User: The target is a CID domain-containing protein from Dothideomycetes.

Target sequence: MAFTEDSLKAKLSSLNETQEAISTVGQWILFHRRHAERIAQVWIQRMRESTPSKKLVLIYLANEITQTSKMRKKEEFLRAFEPILADATQIAYKGSPADTQNKIRRVVEVWRQRNIFNPAVQQEVREEA

Starting minibinder sequence: MSREEIERFAEFAVRRYRADNGGRFPTLRELMRKYEAGPLSYLPPDQQRELAAAYRRAIERLR

The two are predicted to dock like this:
Amino acid sequence: MAFTEDSLKAKLSSLNETQEAISTVGQWILFHRRHAERIAQVWIQRMRESTPSKKLVLIYLANEITQTSKMRKKEEFLRAFEPILADATQIAYKGSPADTQNKIRRVVEVWRQRNIFNPAVQQEVREEA
Amino acid sequence: MSREEIERFAEFAVRRYRADNGGRFPTLRELMRKYEAGPLSYLPPDQQRELAAAYRRAIERLR
């Protein structure tokens, strides 16, 4: 089960809003944690290119990956996502209708409550939502 | 979500939690907290109750 960017892009394209789809893609991504930096870069590029509803799904995917990584005490995805999360949150938030913005704020608040990311990143992310 | 999807996901969720936590079983509260930021938190109230019941059944069945 080799990692390729094309496989990742295909899986990101197939995502929908269901928890089952998010968890399935998330498990595949977590298996490839040694590619965490490349995965985060493909993810934020897809964020830039996606509709508002797909941006929300990508936020849910990042939530799945990073909270599971935190629970497993594996730093690779946390380090890979921390430098891009504020930008990604801004991108997802600004282009979205109010209902979607509320859902994004909910995810950001859960990250803050659970201390998923270092405090400086958490503050930057909150400011963008 | 259909009733069948809810039951299938509940069993998946319990098994996933155990895999991530050294075989320890989740409480209902822990499962609900795990997924509270995501799309399941927006299910209609009746499906939220069905999901909670399905979590309880999966926890007991897998013990």

Expert: All structures and binding effects discussed here are computed, and none is measured.

User: Is the binder's D20Q/Y42F variant worth pursuing for binding?

Expert: No, it is predicted to bind worse, so the starting design remains the incumbent. In the binder's first helix, D20 touches target M71 and forms a salt bridge with R72. Neutral Q20 trades both for a hydrogen bond to target Q27. In the loop after the second helix, F42 keeps tyrosine's contact with target K103 and adds R106. The lost charge pair may matter, but the two effects cannot be separated.

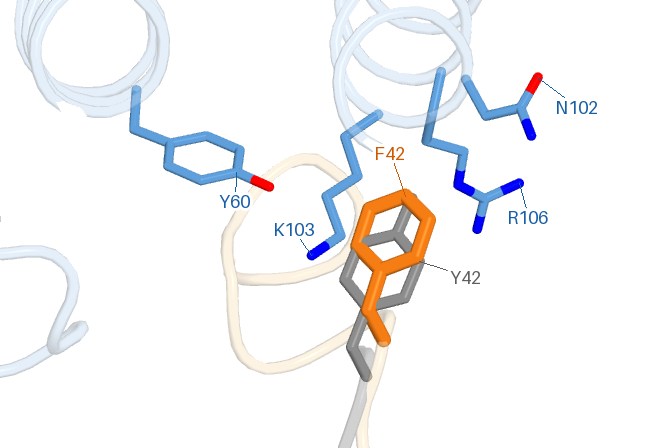
Y42F near target Y60, K103 and R106, with the old side chain gray, the new one orange and target residues blue. These views use one predicted model apiece and draw its polar contacts as dashes; the discussion ignores those that don't recur across predictions.

User: Does F9V/N21D enhance binding to the target?

Expert: No, it sharply reduces predicted binding. The binder's F9, in the first helix, rests against target Q19, while loop residue N21 grazes target M71. Neither replacement holds a steady contact. Valine is probably too short to stand in for the ring, though the aspartate may share the blame.

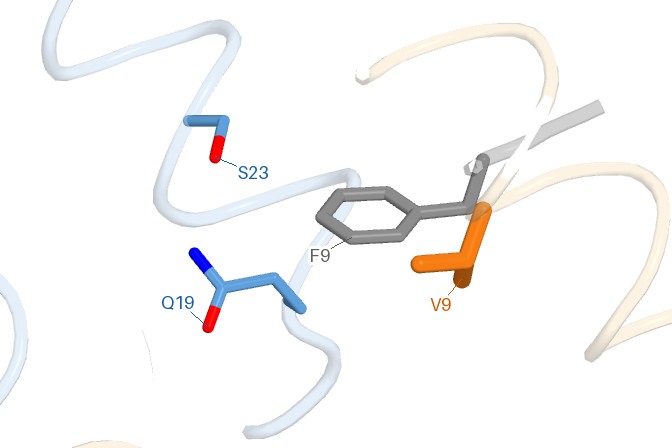
F9V beside target Q19 and S23.

User: Could F9L/R16Y/D20K give the binder a tighter hold?

Expert: No, the predicted hold is far looser. These first-helix positions originally meet target Q19, Q27, M71 and R72, but the variant cannot be placed reliably, so its contacts are unknown. Putting lysine where aspartate pairs with target R72 could turn attraction into repulsion.

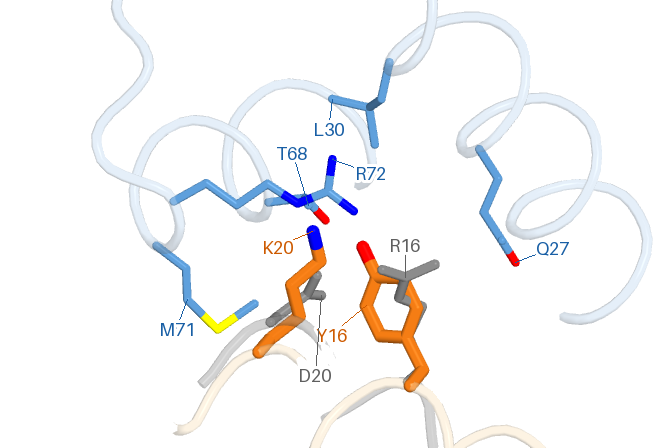
R16Y and D20K laid onto the earlier design's pose, near target Q27, M71 and R72.

User: How would N21H/R33H change the interaction?

Expert: It is predicted to strengthen it, and this variant becomes the incumbent. The binder's H21 settles against target M71, which asparagine only brushes. In the second helix, R33 makes a backbone hydrogen bond to target R114 but brings two positive charges together. H33 keeps that bond, adds another and lies against the arginine. Both better packing and relief of repulsion plausibly help, since histidine is mostly neutral.

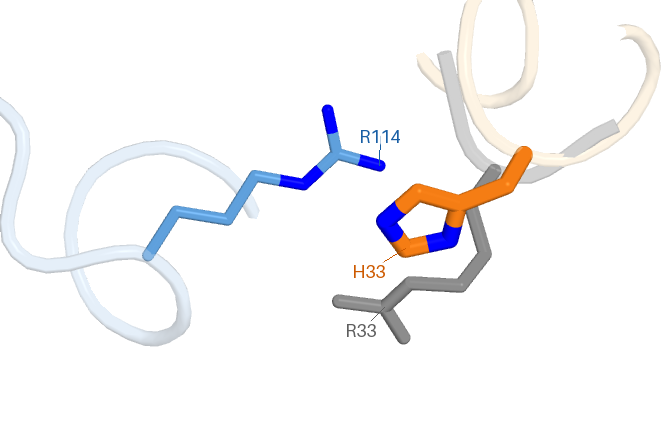
R33H beside target R114.

User: Does A37G/Y42F raise, lower or preserve binding?

Expert: It lowers predicted binding greatly. In the binder's loop, A37 touches target V110, whereas glycine only skims that area. The incumbent's Y42 lies against target K103 and R106 and hydrogen-bonds to R106; F42 retains the packing alone. Binder E36 and S41 also lose hydrogen bonds to R106. The loop's polar network seems to suffer, despite a new salt bridge from E36 to that arginine.

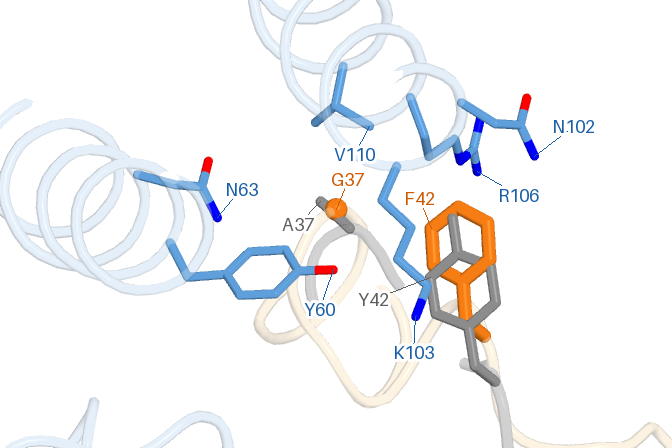
Y42F and A37G near target K103, R106 and V110.

User: Is A37G/S41A/Y42F worth pursuing?

Expert: No, it is expected to bind worse. The binder's G37 exchanges contact with target V110 for a backbone hydrogen bond to N63. A41 and F42 both touch target R106, but without hydroxyls they lose their hydrogen bonds to it. The drop is smaller than with A37G/Y42F, so serine at 41 does not look essential.

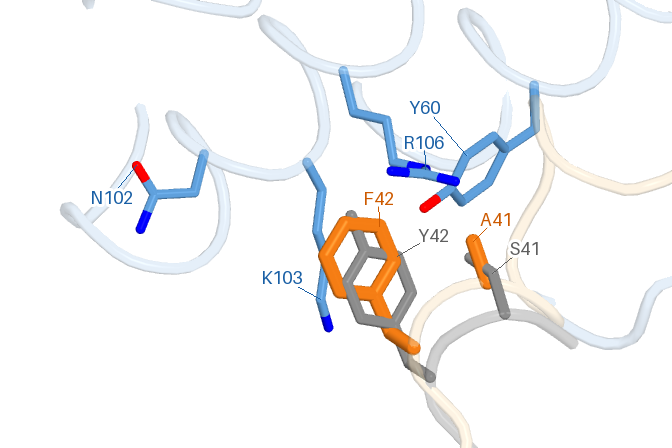
Y42F and S41A near target K103 and R106.

User: Does D20Q/A37G enhance binding?

Expert: No, predicted binding is essentially unaltered, and the incumbent stays. The binder's Q20 again swaps target M71 and R72 for a hydrogen bond to Q27, and G37 makes only glancing contacts around target V110. Binder R16 moves away from the like charge of target R72 and bonds to the backbone of S23, possibly compensating. Both mutations are tolerated together, which casts suspicion on Y42F in the earlier losses.

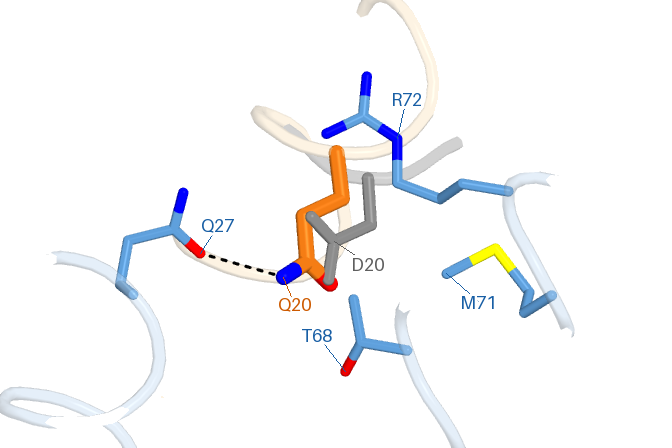
D20Q near target Q27, M71 and R72.

User: Could F12V/D20N/Y35F tighten the hold?

Expert: No, the modelled hold is much looser. The binder's F12, in the first helix, covers target S23, while valine makes no lasting contact. N20 reduces the salt bridge with target R72 to a hydrogen bond and leaves M71. F35, in the second helix, touches target Q19 just as tyrosine does. Since position 20 can do without its charge, the missing ring at 12 is a plausible cause, though it is not isolated.

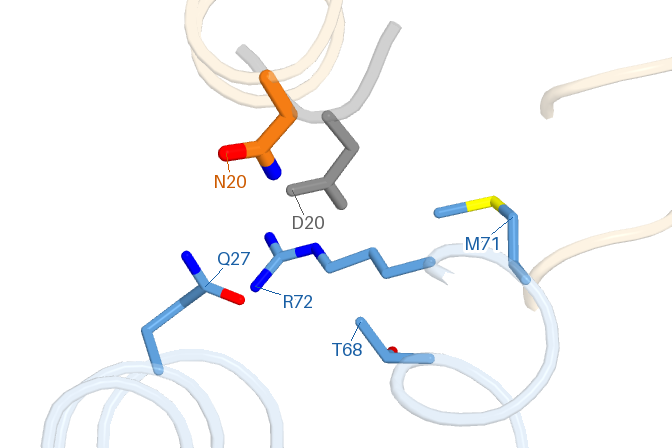
D20N near target M71 and R72.

User: How would A37W/S41E affect the interaction?

Expert: It would weaken it, according to the prediction. The binder's W37 leaves target V110 for Y60, N63 and E64, and E41 turns a hydrogen bond with target R106 into a salt bridge. However, binder P39 loses target Q19 and Y42 loses its packing against R106. The bulky tryptophan may unseat the loop.

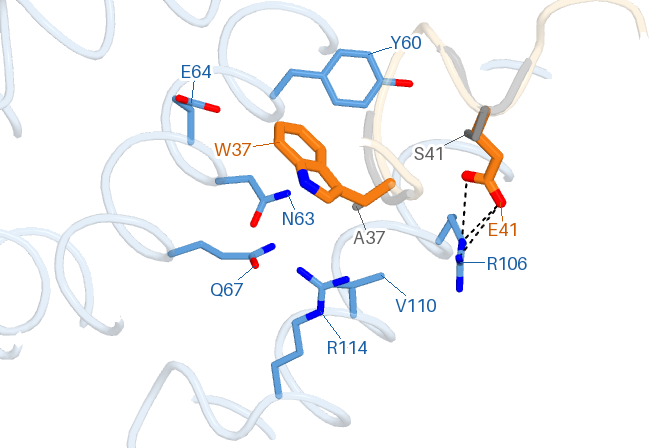
A37W and S41E near target Y60, N63, E64 and R106.

User: Does G38V/Y42F raise, lower or preserve binding?

Expert: It lowers it steeply in the model, and the binder shifts position. Its loop residue G38 lies lightly against target Q19 and Y60, while valine presses on Q19. F42 moves from target K103 to V107 and V110, bonding to R106 through its backbone. Binder F12 and R16 lose their packing against target S23 and Q27. A branched side chain may not fit at 38, although Y42F could also contribute.

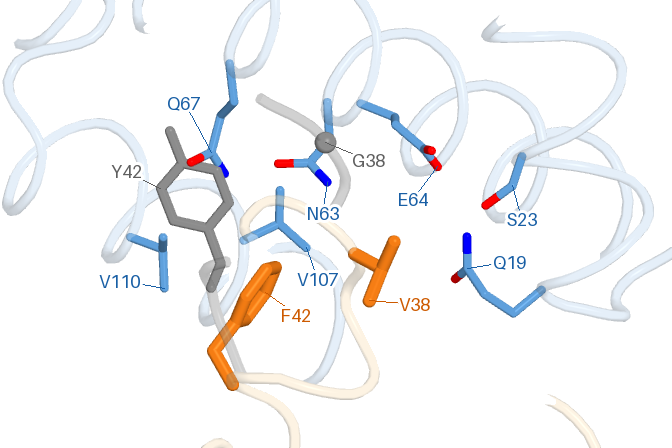
Y42F and G38V near target Q19, V107 and V110, with the old binder laid onto the new pose.

User: Is D20E/E36K/Y42N worth pursuing for binding?

Expert: No, it is predicted to bind far worse. Glutamate at binder position 20 keeps the salt bridge to target R72 but loses M71. In the loop, K36 gives up both the salt bridge to target R114 and the backbone hydrogen bond to R106. N42 hydrogen-bonds to target Y60 and R106 and still touches K103, but offers no ring. Reversing the charge beside two target arginines is a likely liability.

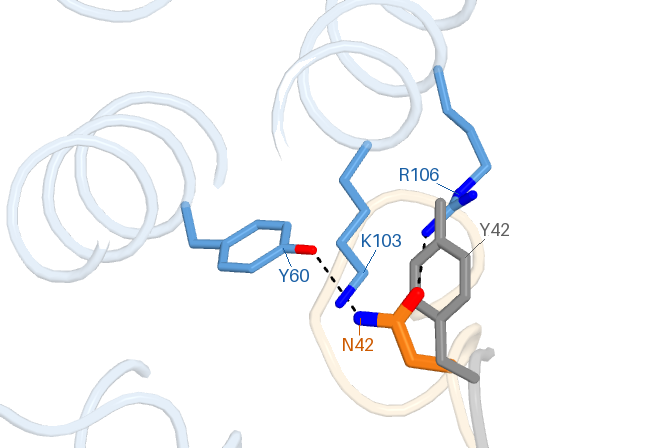
Y42N near target Y60, K103 and R106.

User: Does F9H/L40Y enhance binding?

Expert: No, it reduces computed binding. The incumbent's F9 spans target Q19 and E20, while histidine reaches only Q19. In the binder's loop, Y40 replaces leucine's packing against Q19 with a hydrogen bond to its backbone. Binder D20 also loses target M71, and S41 its bond to R106. The patch around target Q19 may prefer nonpolar cover.

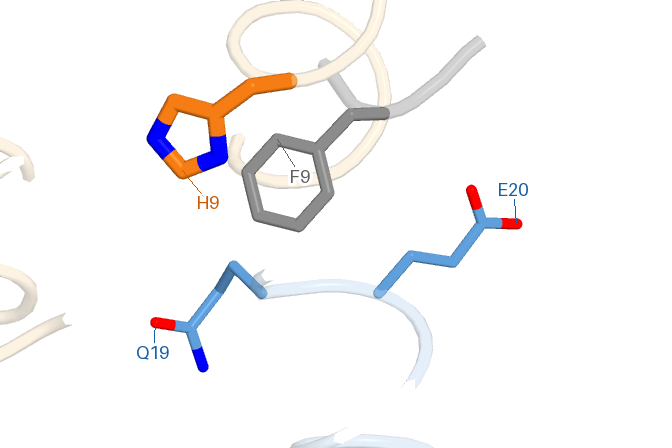
F9H beside target Q19 and E20.

User: Could M32Q/A37G give a tighter hold?

Expert: Yes, a tighter hold is predicted, making this the incumbent. Binder position 32, in the second helix, has no steady target contact before or after. G37 trades alanine's contact with target V110 for faint ones with Y60, R106, V107 and V110, and binder E36, S41 and Y42 lose interactions with R106. The contacts do not explain the gain.

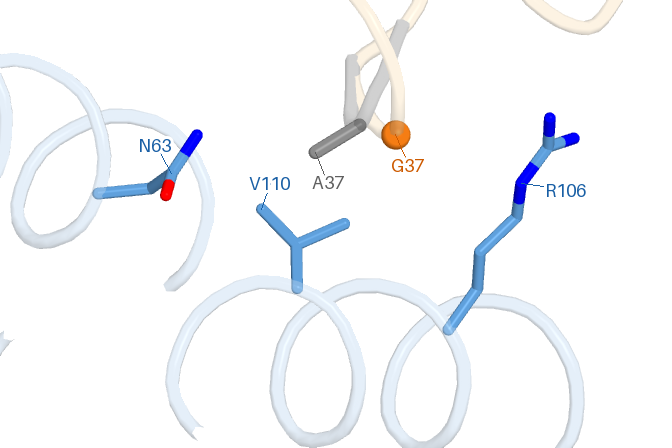
A37G near target R106 and V110.

User: How would S2T/Y17W/Y42F change the interaction?

Expert: It is expected to weaken it severely. Binder positions 2, near the chain's start, and 17, in the first helix, stay clear of the target. F42 keeps target K103 and adds R106, but binder F12 loses its contact with target Q27, and R16 its hydrogen bond there. This incumbent's Y42 has no hydrogen bond to R106, so losing that bond cannot account for every setback involving Y42F.

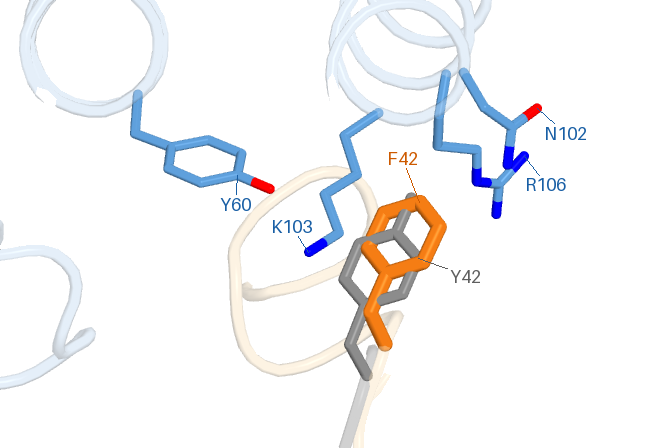
Y42F near target K103 and R106.

User: On this incumbent, does D20Q/Y42F raise, lower or preserve binding?

Expert: It lowers predicted binding by a wide margin. The binder's Q20 gives up target M71 and the R72 salt bridge, barely reaching R72 and forming no bond to Q27. F42 again touches target K103 and R106, while binder F12 loses Q27 and P39 loses target E17. Every variant with Y42F has done worse, though always alongside other mutations.

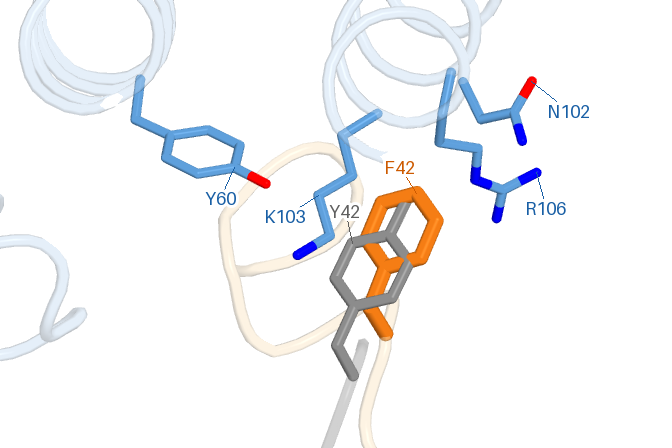
Y42F with target Y60, N102, K103 and R106.

User: Is R16L/D20Q/R56E worth pursuing?

Expert: Yes, it is predicted to bind better and becomes the incumbent. The binder's L16 loses arginine's hydrogen bond to target Q27 but still leans on it, and removes a positive charge near R72. Q20 loses the salt bridge, yet bonds to target Q27 while retaining M71. E56, in the third helix, stays off the interface, as arginine does. The neutral pair may succeed by sharing the work on Q27 without repelling R72, but no single mutation can take the credit.

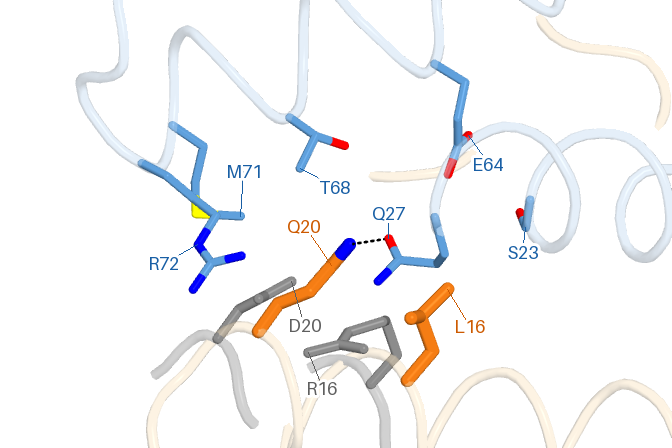
D20Q and R16L near target Q27, M71 and R72.

User: Does L16N/H21Y/L40V enhance binding?

Expert: No, it reduces predicted binding. The binder's N16 replaces packing against target Q27 with a hydrogen bond, while Q20 leaves Q27 and M71 to bond with R72. Y21 touches target R72 as well as M71, and V40 keeps leucine's contact with target Q19. The new polar contacts, including a salt bridge from binder K34 to target E64, apparently fail to repay disrupting the L16 and Q20 arrangement.

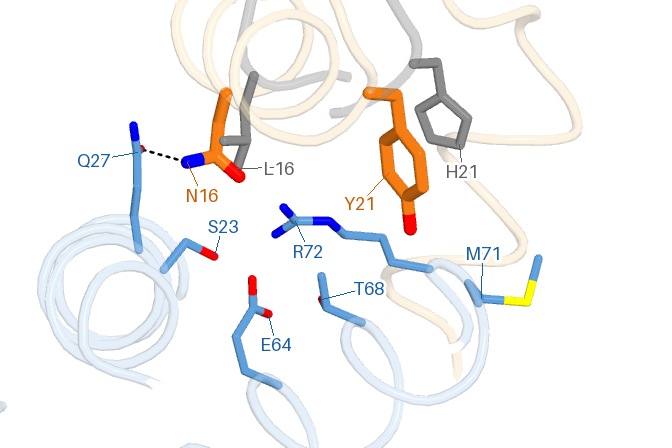
L16N and H21Y near target Q27, M71 and R72.

User: Could S41F/Y42W tighten the hold?

Expert: No, the predicted hold stays similar, so the incumbent stands. The binder's F41 lies against target R106, which serine now hardly reaches. W42 extends from target K103 to N102 and R106, and binder G37 gains a backbone hydrogen bond to target N63. The added contact brings no clear benefit, but it suggests tyrosine is replaceable at 42.

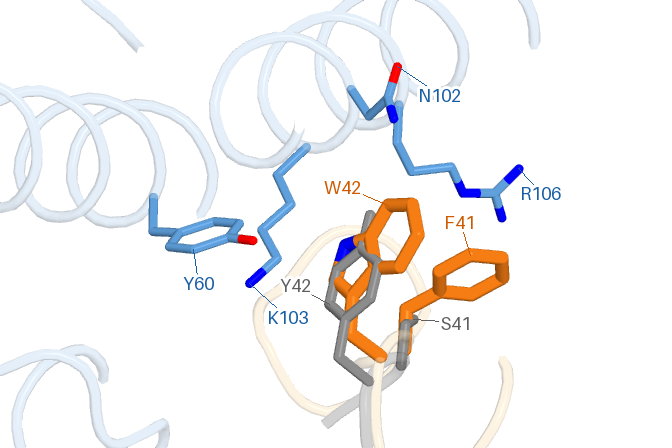
Y42W and S41F near target N102, K103 and R106.

User: Which design is best overall?

Expert: The one carrying R16L/D20Q/N21H/M32Q/R33H/A37G/R56E. It is predicted to bind far better than the start, with a confidently modelled interface.

Final sequence: MSREEIERFAEFAVRLYRAQHGGRFPTLRELQHKYEGGPLSYLPPDQQRELAAAYERAIERLR

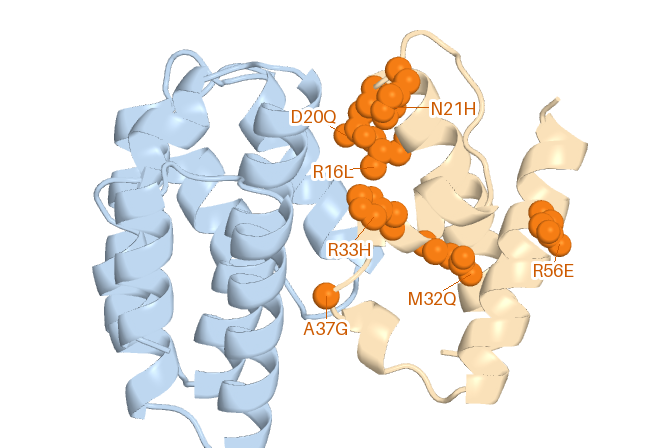
The final complex, with the target pale blue, the binder pale orange and side chains that differ from the start as orange spheres.

User: What does this target want from a binder?

Expert: The predictions favor phenylalanines at binder positions 9 and 12, covering target Q19, E20 and S23, with binder R8 forming a salt bridge to E20. Binder Y35, P39 and L40 also surround target Q19, and the proline reaches I22 and Y60. Around target Q27 and M71, they favor neutral residues: leucine at 16, glutamine at 20 and histidine at 21. Target R114 suits histidine at 33 and an acidic residue at 36. The loop does best with glycines at 37 and 38, and with tyrosine or tryptophan at 42 against target K103.

They disfavor smaller side chains at 9 and 12, positive charges facing target R72 or R114, bulk at 37 or 38, and phenylalanine or asparagine at 42. These preferences are inferred from combined mutations, and extra contacts alone do not reliably improve predicted binding.